# Mutations in a minibinder against a YtkA-like domain protein

The target was the YtkA-like domain-containing protein from Sphaerotilus mobilis.

Target sequence: MTPPRSTPGWAVRLGVWLGVLLGVTALPARAACGDTLPQPGRAVIAANGLQLAHAPTVWPLPVGEPFGLDIELCGTAAALLQVEADMPAHRHGLNYRVQLRQTAPGRYRADGLLLHMPGRWRLLFDLGPAQSPQRLVRSVDVD

Starting binder sequence: GRIVRVPARSDDGRRTLTVYLDESNVDEGVPYIFAAIAQALSLGDIAYAFKILEIFLKLRGLTLDDVRIEFR

Predicted complex (target, then binder):
């Protein structure tokens, strides 16, 4: 009786060390919504298990000069349909379409926002579907 | 400098506020501001239309008396 020519020694030891290395994996860091957006003026708003992050191209928000928003939607497959702004103290808001484009899945750029007066403004984000849109709101004070 | 004619017209075309600006006071924000003036005219809020114009001019160091304005 001759034992078979198996080589279990190094294979078992390699398996143990590989198992230990694989068992000590770093927990994946979960990126927070908007982490890749520019930091000045960045904010996150949340409703019903979804989040909208946005960051302005100019901070502090200017009066009388156009600016843009970089926007990320998280926790939803809905599209961003529209970005608007209005003043709760007046019957007036923007009287033009903000230029909105998708730049990547869940990422958008809005351009041509202009806040024509100082005071309290609401930024309004309408998410799809178009027949039953959801609206997210951020209030800002502008000098 | 060269003078640029900038109109704001109400949706029904019954009201037009026209401002004559030196080109040094014209920038990419002008179309957006004059869209807001046009909305105020469309809503019949003439006082608010002129308030928007005053703020626009003030940001450029101007007053209503510094520019030619036509309103009809």
């Amino acid at each position: 009786m001759t034992p078979p020519r198996s080589t279990p020694g190094w294979a078992v030891r390699l398996g143990v060390w590989l198992g230990v290395l694989l068992g000590v994996t770093a927990l994946p860091a979960r990126a927070a919504c908007g982490d890749t957006l520019p930091q000045p003026g960045r904010a996150v708003i949340a409703a019903n298990g979804l989040q909208l992050a946005h960051a302005p191209t100019v901070w502090p928000l200017p009066v009388g000069e156009p600016f843009g928003l970089d926007i990320e939607l998280c926790g939803t497959a809905a599209a961003l349909l529209q970005v608007e702004a209005d003043m709760p103290a007046h019957r007036h808001g923007l009287n033009y379409r903000v230029q909105l484009r998708q730049t990547a899945p869940g990422r958008y750029r809005a351009d041509g926002l202009l806040l024509h007066m100082p005071g309290r403004w609401r930024l309004l984000f309408d998410l799809g579907p178009a027949q039953s849109p959801q609206r997210l709101v951020r209030s800002v004070d502008v000098d | 400098g060269r003078i640029v004619r900038v109109p704001a017209r109400s949706d029904d075309g019954r009201r037009t506020l026209t401002v004559y600006l030196d080109e040094s006071n014209v920038d990419e924000g002008v179309p957006y501001i004059f869209a807001a003036i046009a909305q105020a005219l469309s809503l019949g809020d003439i006082a608010y239309a002129f308030k928007i114009l005053e703020i626009f001019l003030k940001l450029r160091g101007l007053t209503l008396d510094d520019v030619r304005i036509e309103f009809r």

All structures and binding changes reported here were computed predictions, not measurements.

## 1. Q39D

Gln39, in the binder's first helix, rested against target Asn95. The Q39D form was predicted to grip the target about as tightly as the starting design, which remained the running best. Aspartate still touched Asn95, although the backbone hydrogen bond from binder Ala35 to that residue disappeared. This exposed-looking contact apparently did not require glutamine.

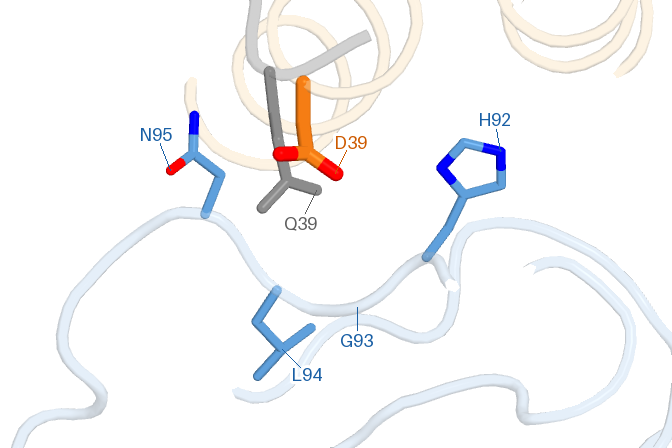
Q39D beside target His92, Leu94 and Asn95, with the old side chain gray, the new one orange and target residues blue. Only one of the repeated predictions is pictured each time, with dashes for its possible hydrogen bonds; the description keeps to bonds found in a majority of the models.

## 2. K51T+I52Y

In the binder's second helix, Lys51 lay against target Met117 and Ile52 against target His116. When K51T+I52Y was applied, predicted binding went down, and the pair was dropped. The variant could not be placed reliably on the target. A bulky tyrosine may have crowded His116, but the shortening of residue 51 could also have contributed.

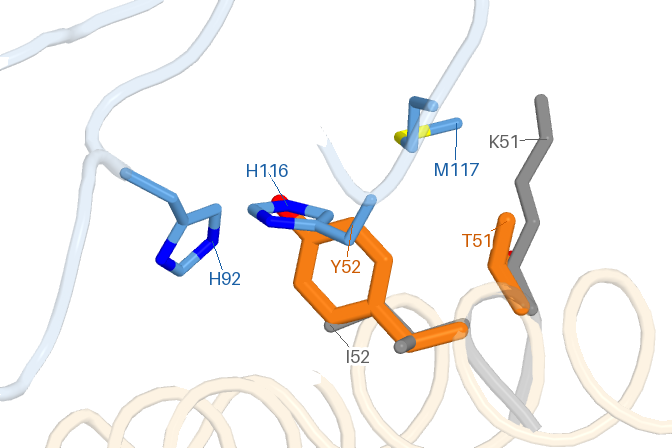
K51T+I52Y overlaid on the earlier pose, near target His92, His116 and Met117.

## 3. A35Q+A38T

In the first helix, binder Ala35 hydrogen-bonded through its backbone to target Asn95, which binder Ala38 only grazed. Compared with the running best, the binder carrying A35Q+A38T showed essentially no change in predicted affinity and was not kept. Gln35 leaned on target Tyr96 in place of the hydrogen bond, while Thr38 stayed marginal. One modest contact may simply have replaced another.

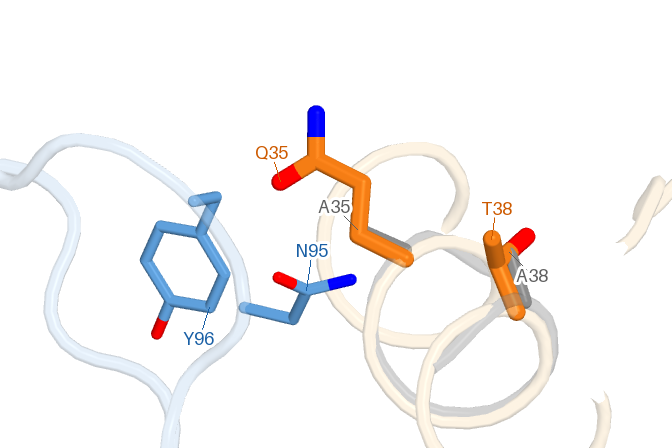
A35Q+A38T next to target Asn95 and Tyr96.

## 4. Q39G+I55T

Binder Gln39 touched target Asn95, and Ile55, in the second helix, lay across target Met117 and Pro118. Here Q39G+I55T raised predicted binding sharply, and the variant became the running best. Gly39 hardly reached Asn95, and Thr55 kept Met117 but left Pro118. Lost contacts did not explain a gain. Smaller side chains may have let the helices settle closer, but neither mutation was tested alone.

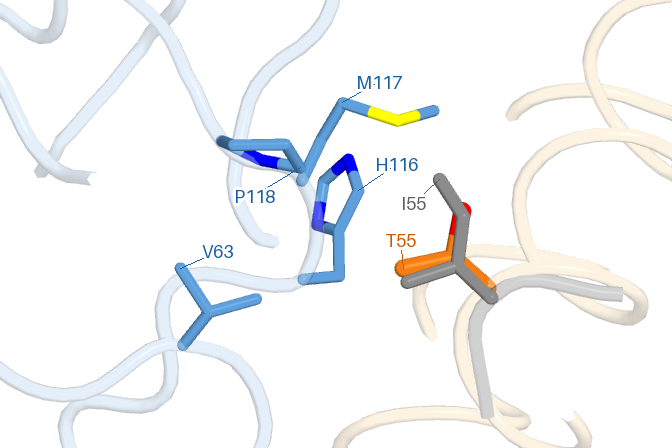
I55T with target Val63, His116, Met117 and Pro118.

## 5. L43K

Leu43, late in the binder's first helix, rested on target His92. Given L43K, the expected binding was greatly diminished, and leucine was retained. No dependable pose emerged. In this sequence context, a flexible, charged lysine may have been a poor substitute for leucine's nonpolar contact with the histidine ring.

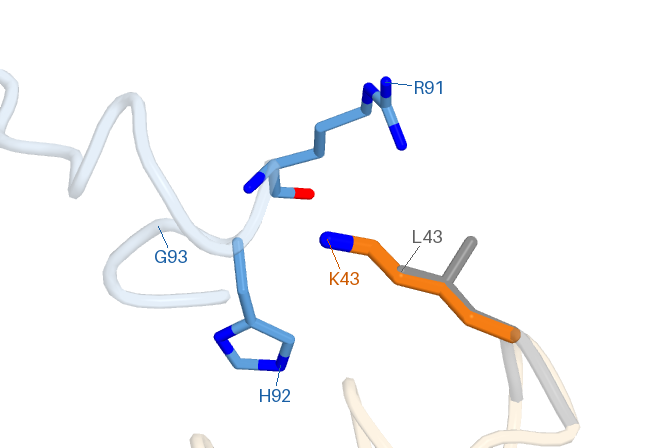
L43K overlaid on the earlier pose, beside target Arg91, His92 and Gly93.

## 6. I52R

Binder Ile52 sat against target His116. The I52R form was predicted to grip the target far less tightly and was discarded. Its position on the target was uncertain. Arginine is long and costly to shield from water. Together with the earlier tyrosine variant, this suggested that the space beside His116 suited a compact, nonpolar side chain.

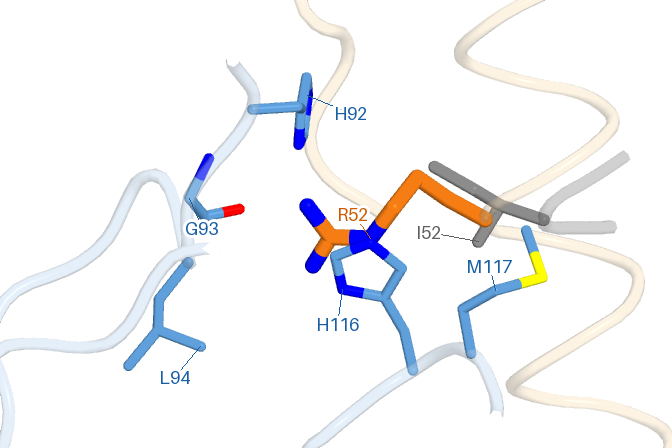
I52R overlaid on the earlier pose, among target His92, Leu94, His116 and Met117.

## 7. E28Y+A36I

Glu28, in the loop before the binder's first helix, touched target Pro66, and Ala36, within that helix, touched target His116. With E28Y+A36I applied, predicted binding fell steeply, so the running best stood. Tyr28 stayed on Pro66 and Ile36 reached target Leu94 and Tyr96 as well as His116, but the binder shifted. The branched isoleucine may have wedged it out of position, although a role for Tyr28 was not excluded.

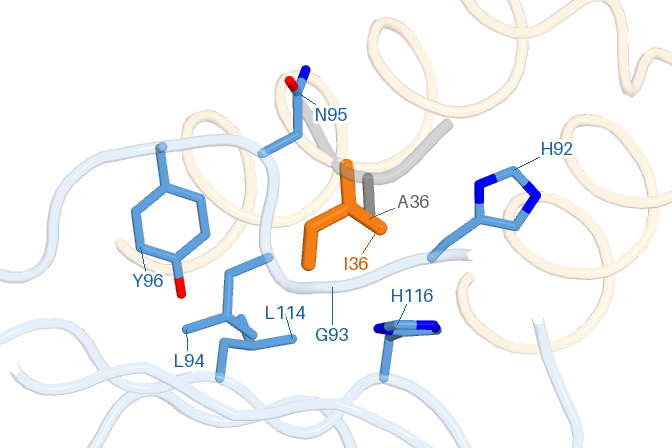
A36I with target Leu94, Asn95, Tyr96, Leu114 and His116.

## 8. A35G+T55V

In the running best, binder Ala35 touched target Tyr96 and made a backbone hydrogen bond to target Asn95, while binder Thr55 met target Met117. Relative to that design, the binder carrying A35G+T55V showed a large loss of predicted affinity and was set aside. No trustworthy complex was obtained. Glycine removed a methyl group and tends to loosen helices, while valine removed threonine's hydroxyl. Either change could have mattered.

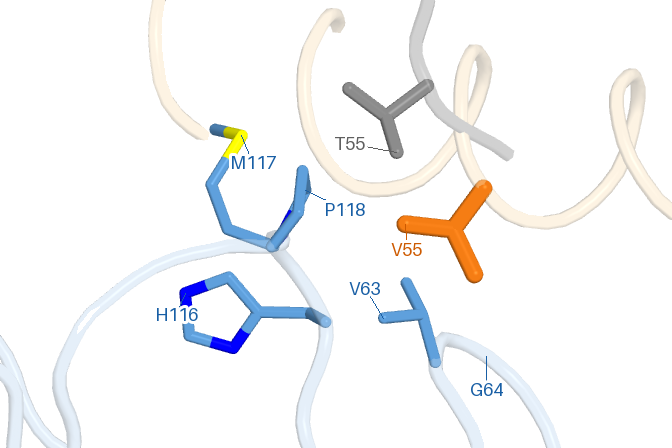
T55V overlaid on the earlier pose, near target Val63, His116, Met117 and Pro118.

## 9. I33Y+A36K

Along the first helix, binder Ile33 contacted target Leu114 and binder Ala36 contacted target His116. Here I33Y+A36K lowered predicted binding drastically, and neither mutation was kept. The binding arrangement was left unresolved. Both replacements added bulk to the helix face that met the target, and lysine also added charge, so crowding was a plausible cause.

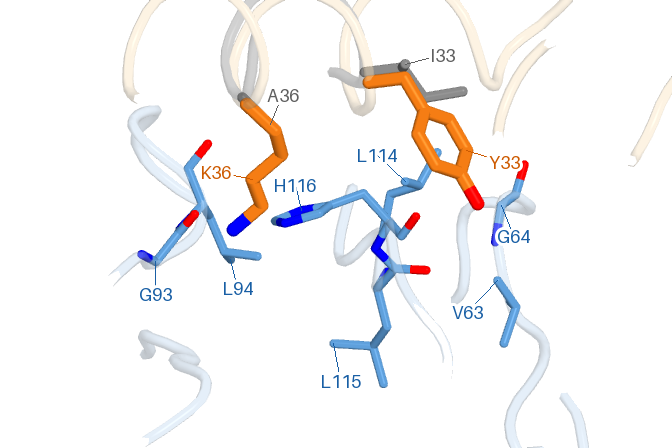
I33Y+A36K overlaid on the earlier pose, with target Val63, Leu94, Leu114 and His116.

## 10. L64R

Leu64, in a binder loop after the second helix, had no consistent contact with the target. Given L64R, the expected binding was improved, and this variant became the running best. Arg64 made no lasting contact either, so the interface offered no explanation. An indirect effect on the loop or on the binder's overall charge was possible.

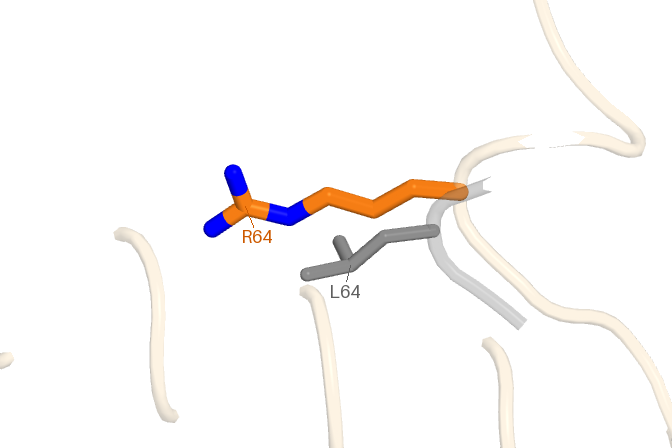
L64R, with no target residue close enough to be drawn.

## 11. K51E+L59K

In the second helix, binder Lys51 now only brushed target Met117, while binder Leu59 lay against target Val63. The K51E+L59K form was predicted to hold the target much less tightly and was rejected. It had no well-defined pose. Placing a charge against the nonpolar Val63 was a likely cost, though it could not be separated from the charge reversal at position 51.

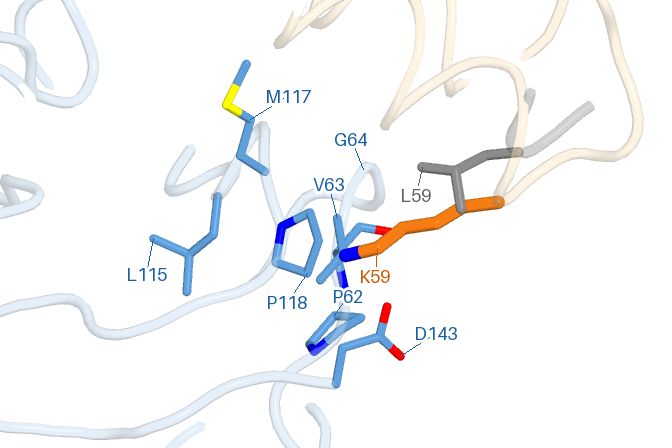
L59K overlaid on the earlier pose, near target Pro62, Val63, Gly64 and Met117.

## 12. E28R+L43K

Binder Glu28 touched target Pro66, and binder Leu43 touched target His92. When E28R+L43K was applied, predicted binding went up, and both mutations were carried forward in a new running best. Arg28 stayed on Pro66. Lys43 kept the His92 contact and added a hydrogen bond to the backbone of target Arg91, while binder Arg60 gained one to the backbone of target Gly64.

L43K alone had fared very badly in variant 5, before Arg28 and Arg64 were present, so its effect appeared to depend on context. Replacing an acid with a base near target Glu65 may have favored a pose in which lysine could reach a backbone carbonyl, but neither mutation could be credited individually.

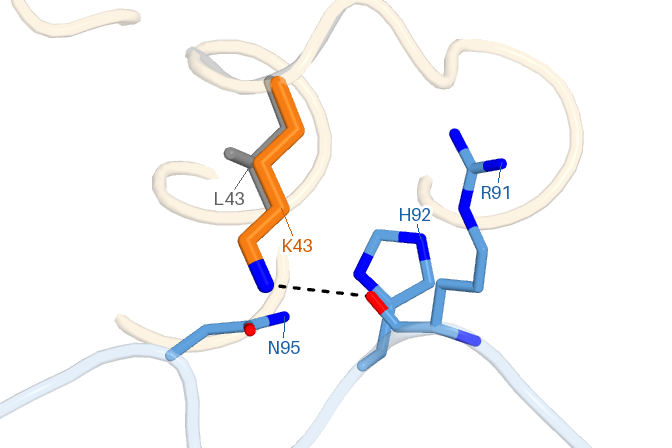
L43K with target Arg91, His92 and Asn95.

## 13. A35L+L59I

Binder Ala35 rested on target Tyr96, and binder Leu59 on target Val63. Compared with the running best, the binder carrying A35L+L59I lost a great deal of predicted affinity and was dropped. It could not be docked with confidence. Both mutations were nonpolar, which pointed to shape as the problem. Size alone at position 35 was an incomplete explanation, since glutamine had been tolerated there in the starting design.

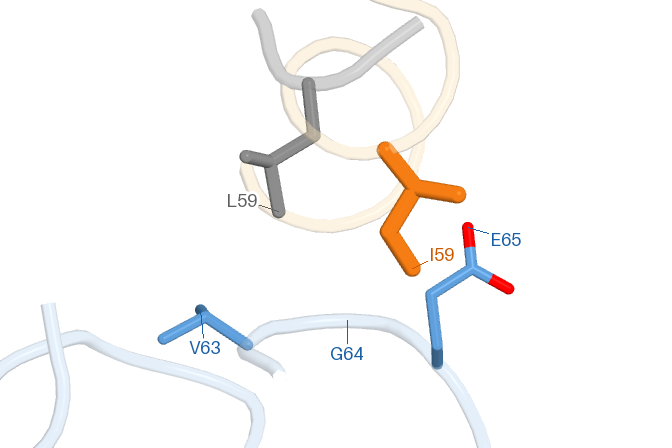
L59I overlaid on the earlier pose, beside target Val63, Gly64 and Glu65.

## 14. A36E

Binder Ala36 touched target His116 and formed a backbone hydrogen bond with target Asn95. Here A36E lowered predicted binding severely, and alanine was retained. Glu36 spread over target Leu94, Asn95, Tyr96 and His116 and bonded to the Asn95 backbone. Binder Asp11 and Ala35 also gained backbone hydrogen bonds to Asn95.

However, binder Ala35 no longer rested on Tyr96, nor binder Tyr48 on His116. The added bonds probably failed to offset disturbed packing and a partly buried charge. With the isoleucine and lysine variants, this suggested that position 36 needed to stay small.

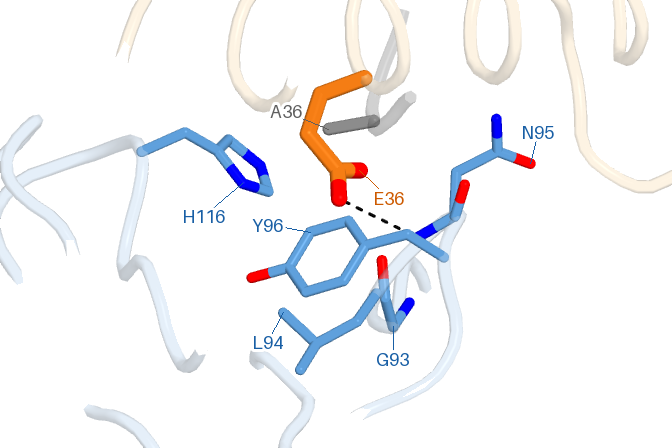
A36E among target Leu94, Asn95, Tyr96 and His116.

## 15. G29E+L59I

Gly29, at the start of the binder's first helix, lightly touched target Pro66 and Leu114, and binder Leu59 contacted target Val63. Given G29E+L59I, the expected binding was strongly diminished, and the pair was not adopted. The binder took a different pose, with Glu29 hydrogen-bonded to target His90 and His116 and touching Met117, and Ile59 on target Leu94. The original pose may have lacked room for glutamate, although L59I was common to this variant and variant 13 and could itself have been responsible.

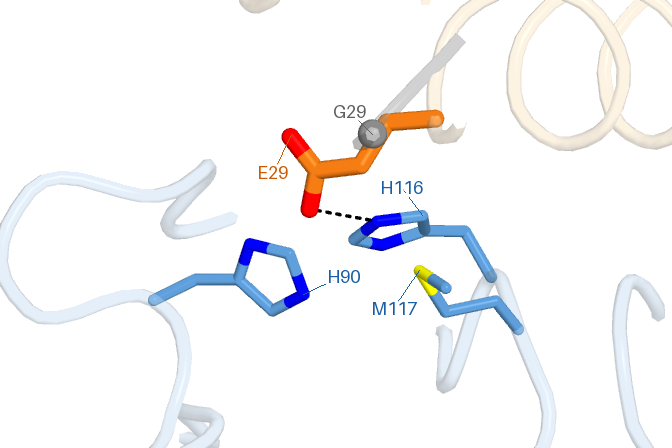
G29E with target His90, His116 and Met117, the old binder overlaid on the new pose.

## 16. K51H+L59A

Binder Lys51 lay against target Met117, and binder Leu59 against target Val63. The K51H+L59A form was predicted to grip the target far more weakly, leaving the running best unchanged. His51 still met Met117, but Ala59 made no stable contact. The pose shifted, binder Tyr48 lost its packing on target His116, and binder Arg60 lost its bond to target Gly64. Leucine may have anchored this end of the helix, though the histidine's share was unknown.

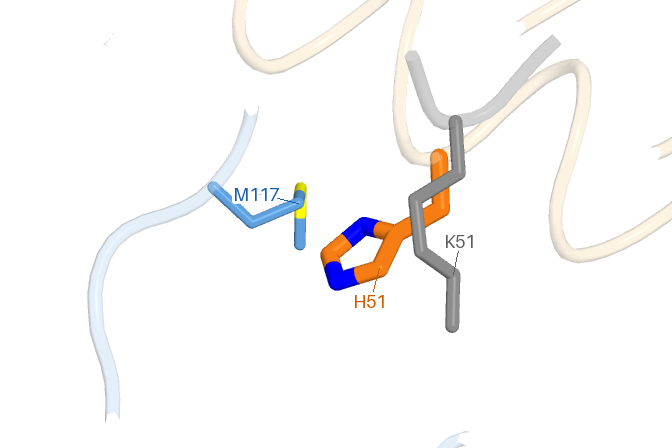
K51H beside target Met117.

## 17. A35D+R60Y

Binder Ala35 touched target Tyr96, and Arg60, in the binder's second helix, hydrogen-bonded to the backbone of target Gly64. With A35D+R60Y applied, predicted binding dropped sharply, and the pair was discarded. No reliable pose was found. Aspartate is a poor helix former and an unlikely partner for an aromatic face, while tyrosine may have been unable to reproduce arginine's bond.

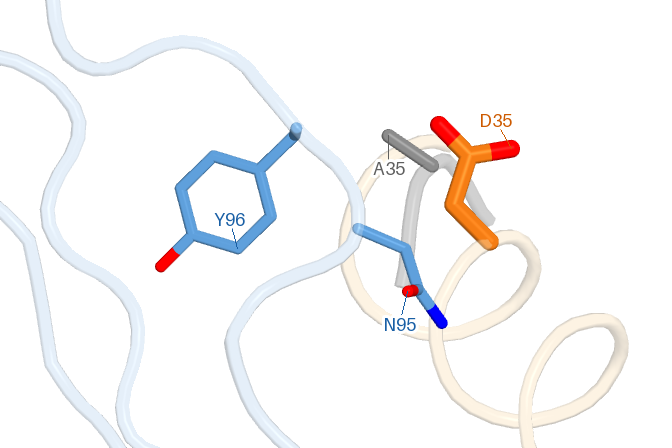
A35D near target Asn95 and Tyr96.

## The final design and the target's preferences

The best design overall was variant 12, which carried E28R+Q39G+L43K+I55T+L64R. It had a confidently modelled interface and was predicted to bind far better than the starting design.

Final binder sequence: GRIVRVPARSDDGRRTLTVYLDESNVDRGVPYIFAAIAGALSKGDIAYAFKILETFLKLRGLTRDDVRIEFR

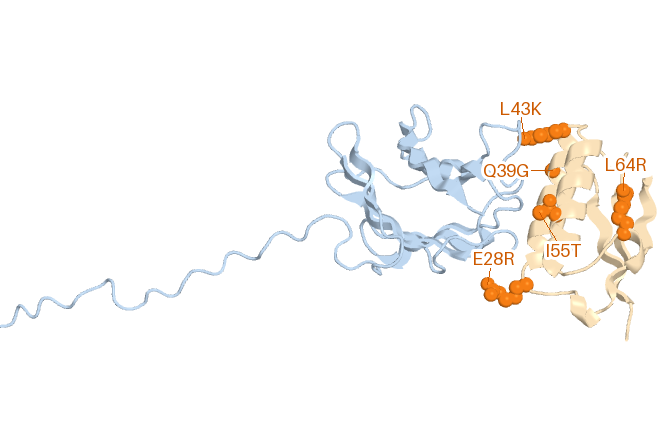
The final complex, with the target pale blue, the binder pale orange and side chains that differ from the start shown as orange spheres.

The predictions favored a close fit of two helices against the target's loops. Binder Tyr32 covered target Pro66, Tyr96, Gly112 and Leu114. Binder Tyr48 covered target His90, His92, His116 and Met117 and hydrogen-bonded to His116, while binder Asp45 bonded to His92. These residues appeared to be central, although none was mutated.

Single mutations supported a small alanine at binder position 36 and a compact, nonpolar isoleucine at 52, both facing target His116. Paired mutations gave weaker support for keeping binder Gly29, Ile33 on target Leu114, Ala35 on Tyr96, Lys51 on Met117 and Leu59 on Val63. Smaller residues at binder positions 39 and 55 were favored together. Around the edges, the predictions favored long basic side chains: binder Arg28 on target Pro66, Arg60 and Lys43 reaching the target backbone at Gly64 and Arg91, and Arg64 away from the interface. Lys43 was favored only in the presence of Arg28 and Arg64.

The predictions disfavored added bulk or charge against target His116, and every variant that replaced binder Leu59. Extra contacts were not favored when they came with a displaced pose or disturbed the existing packing.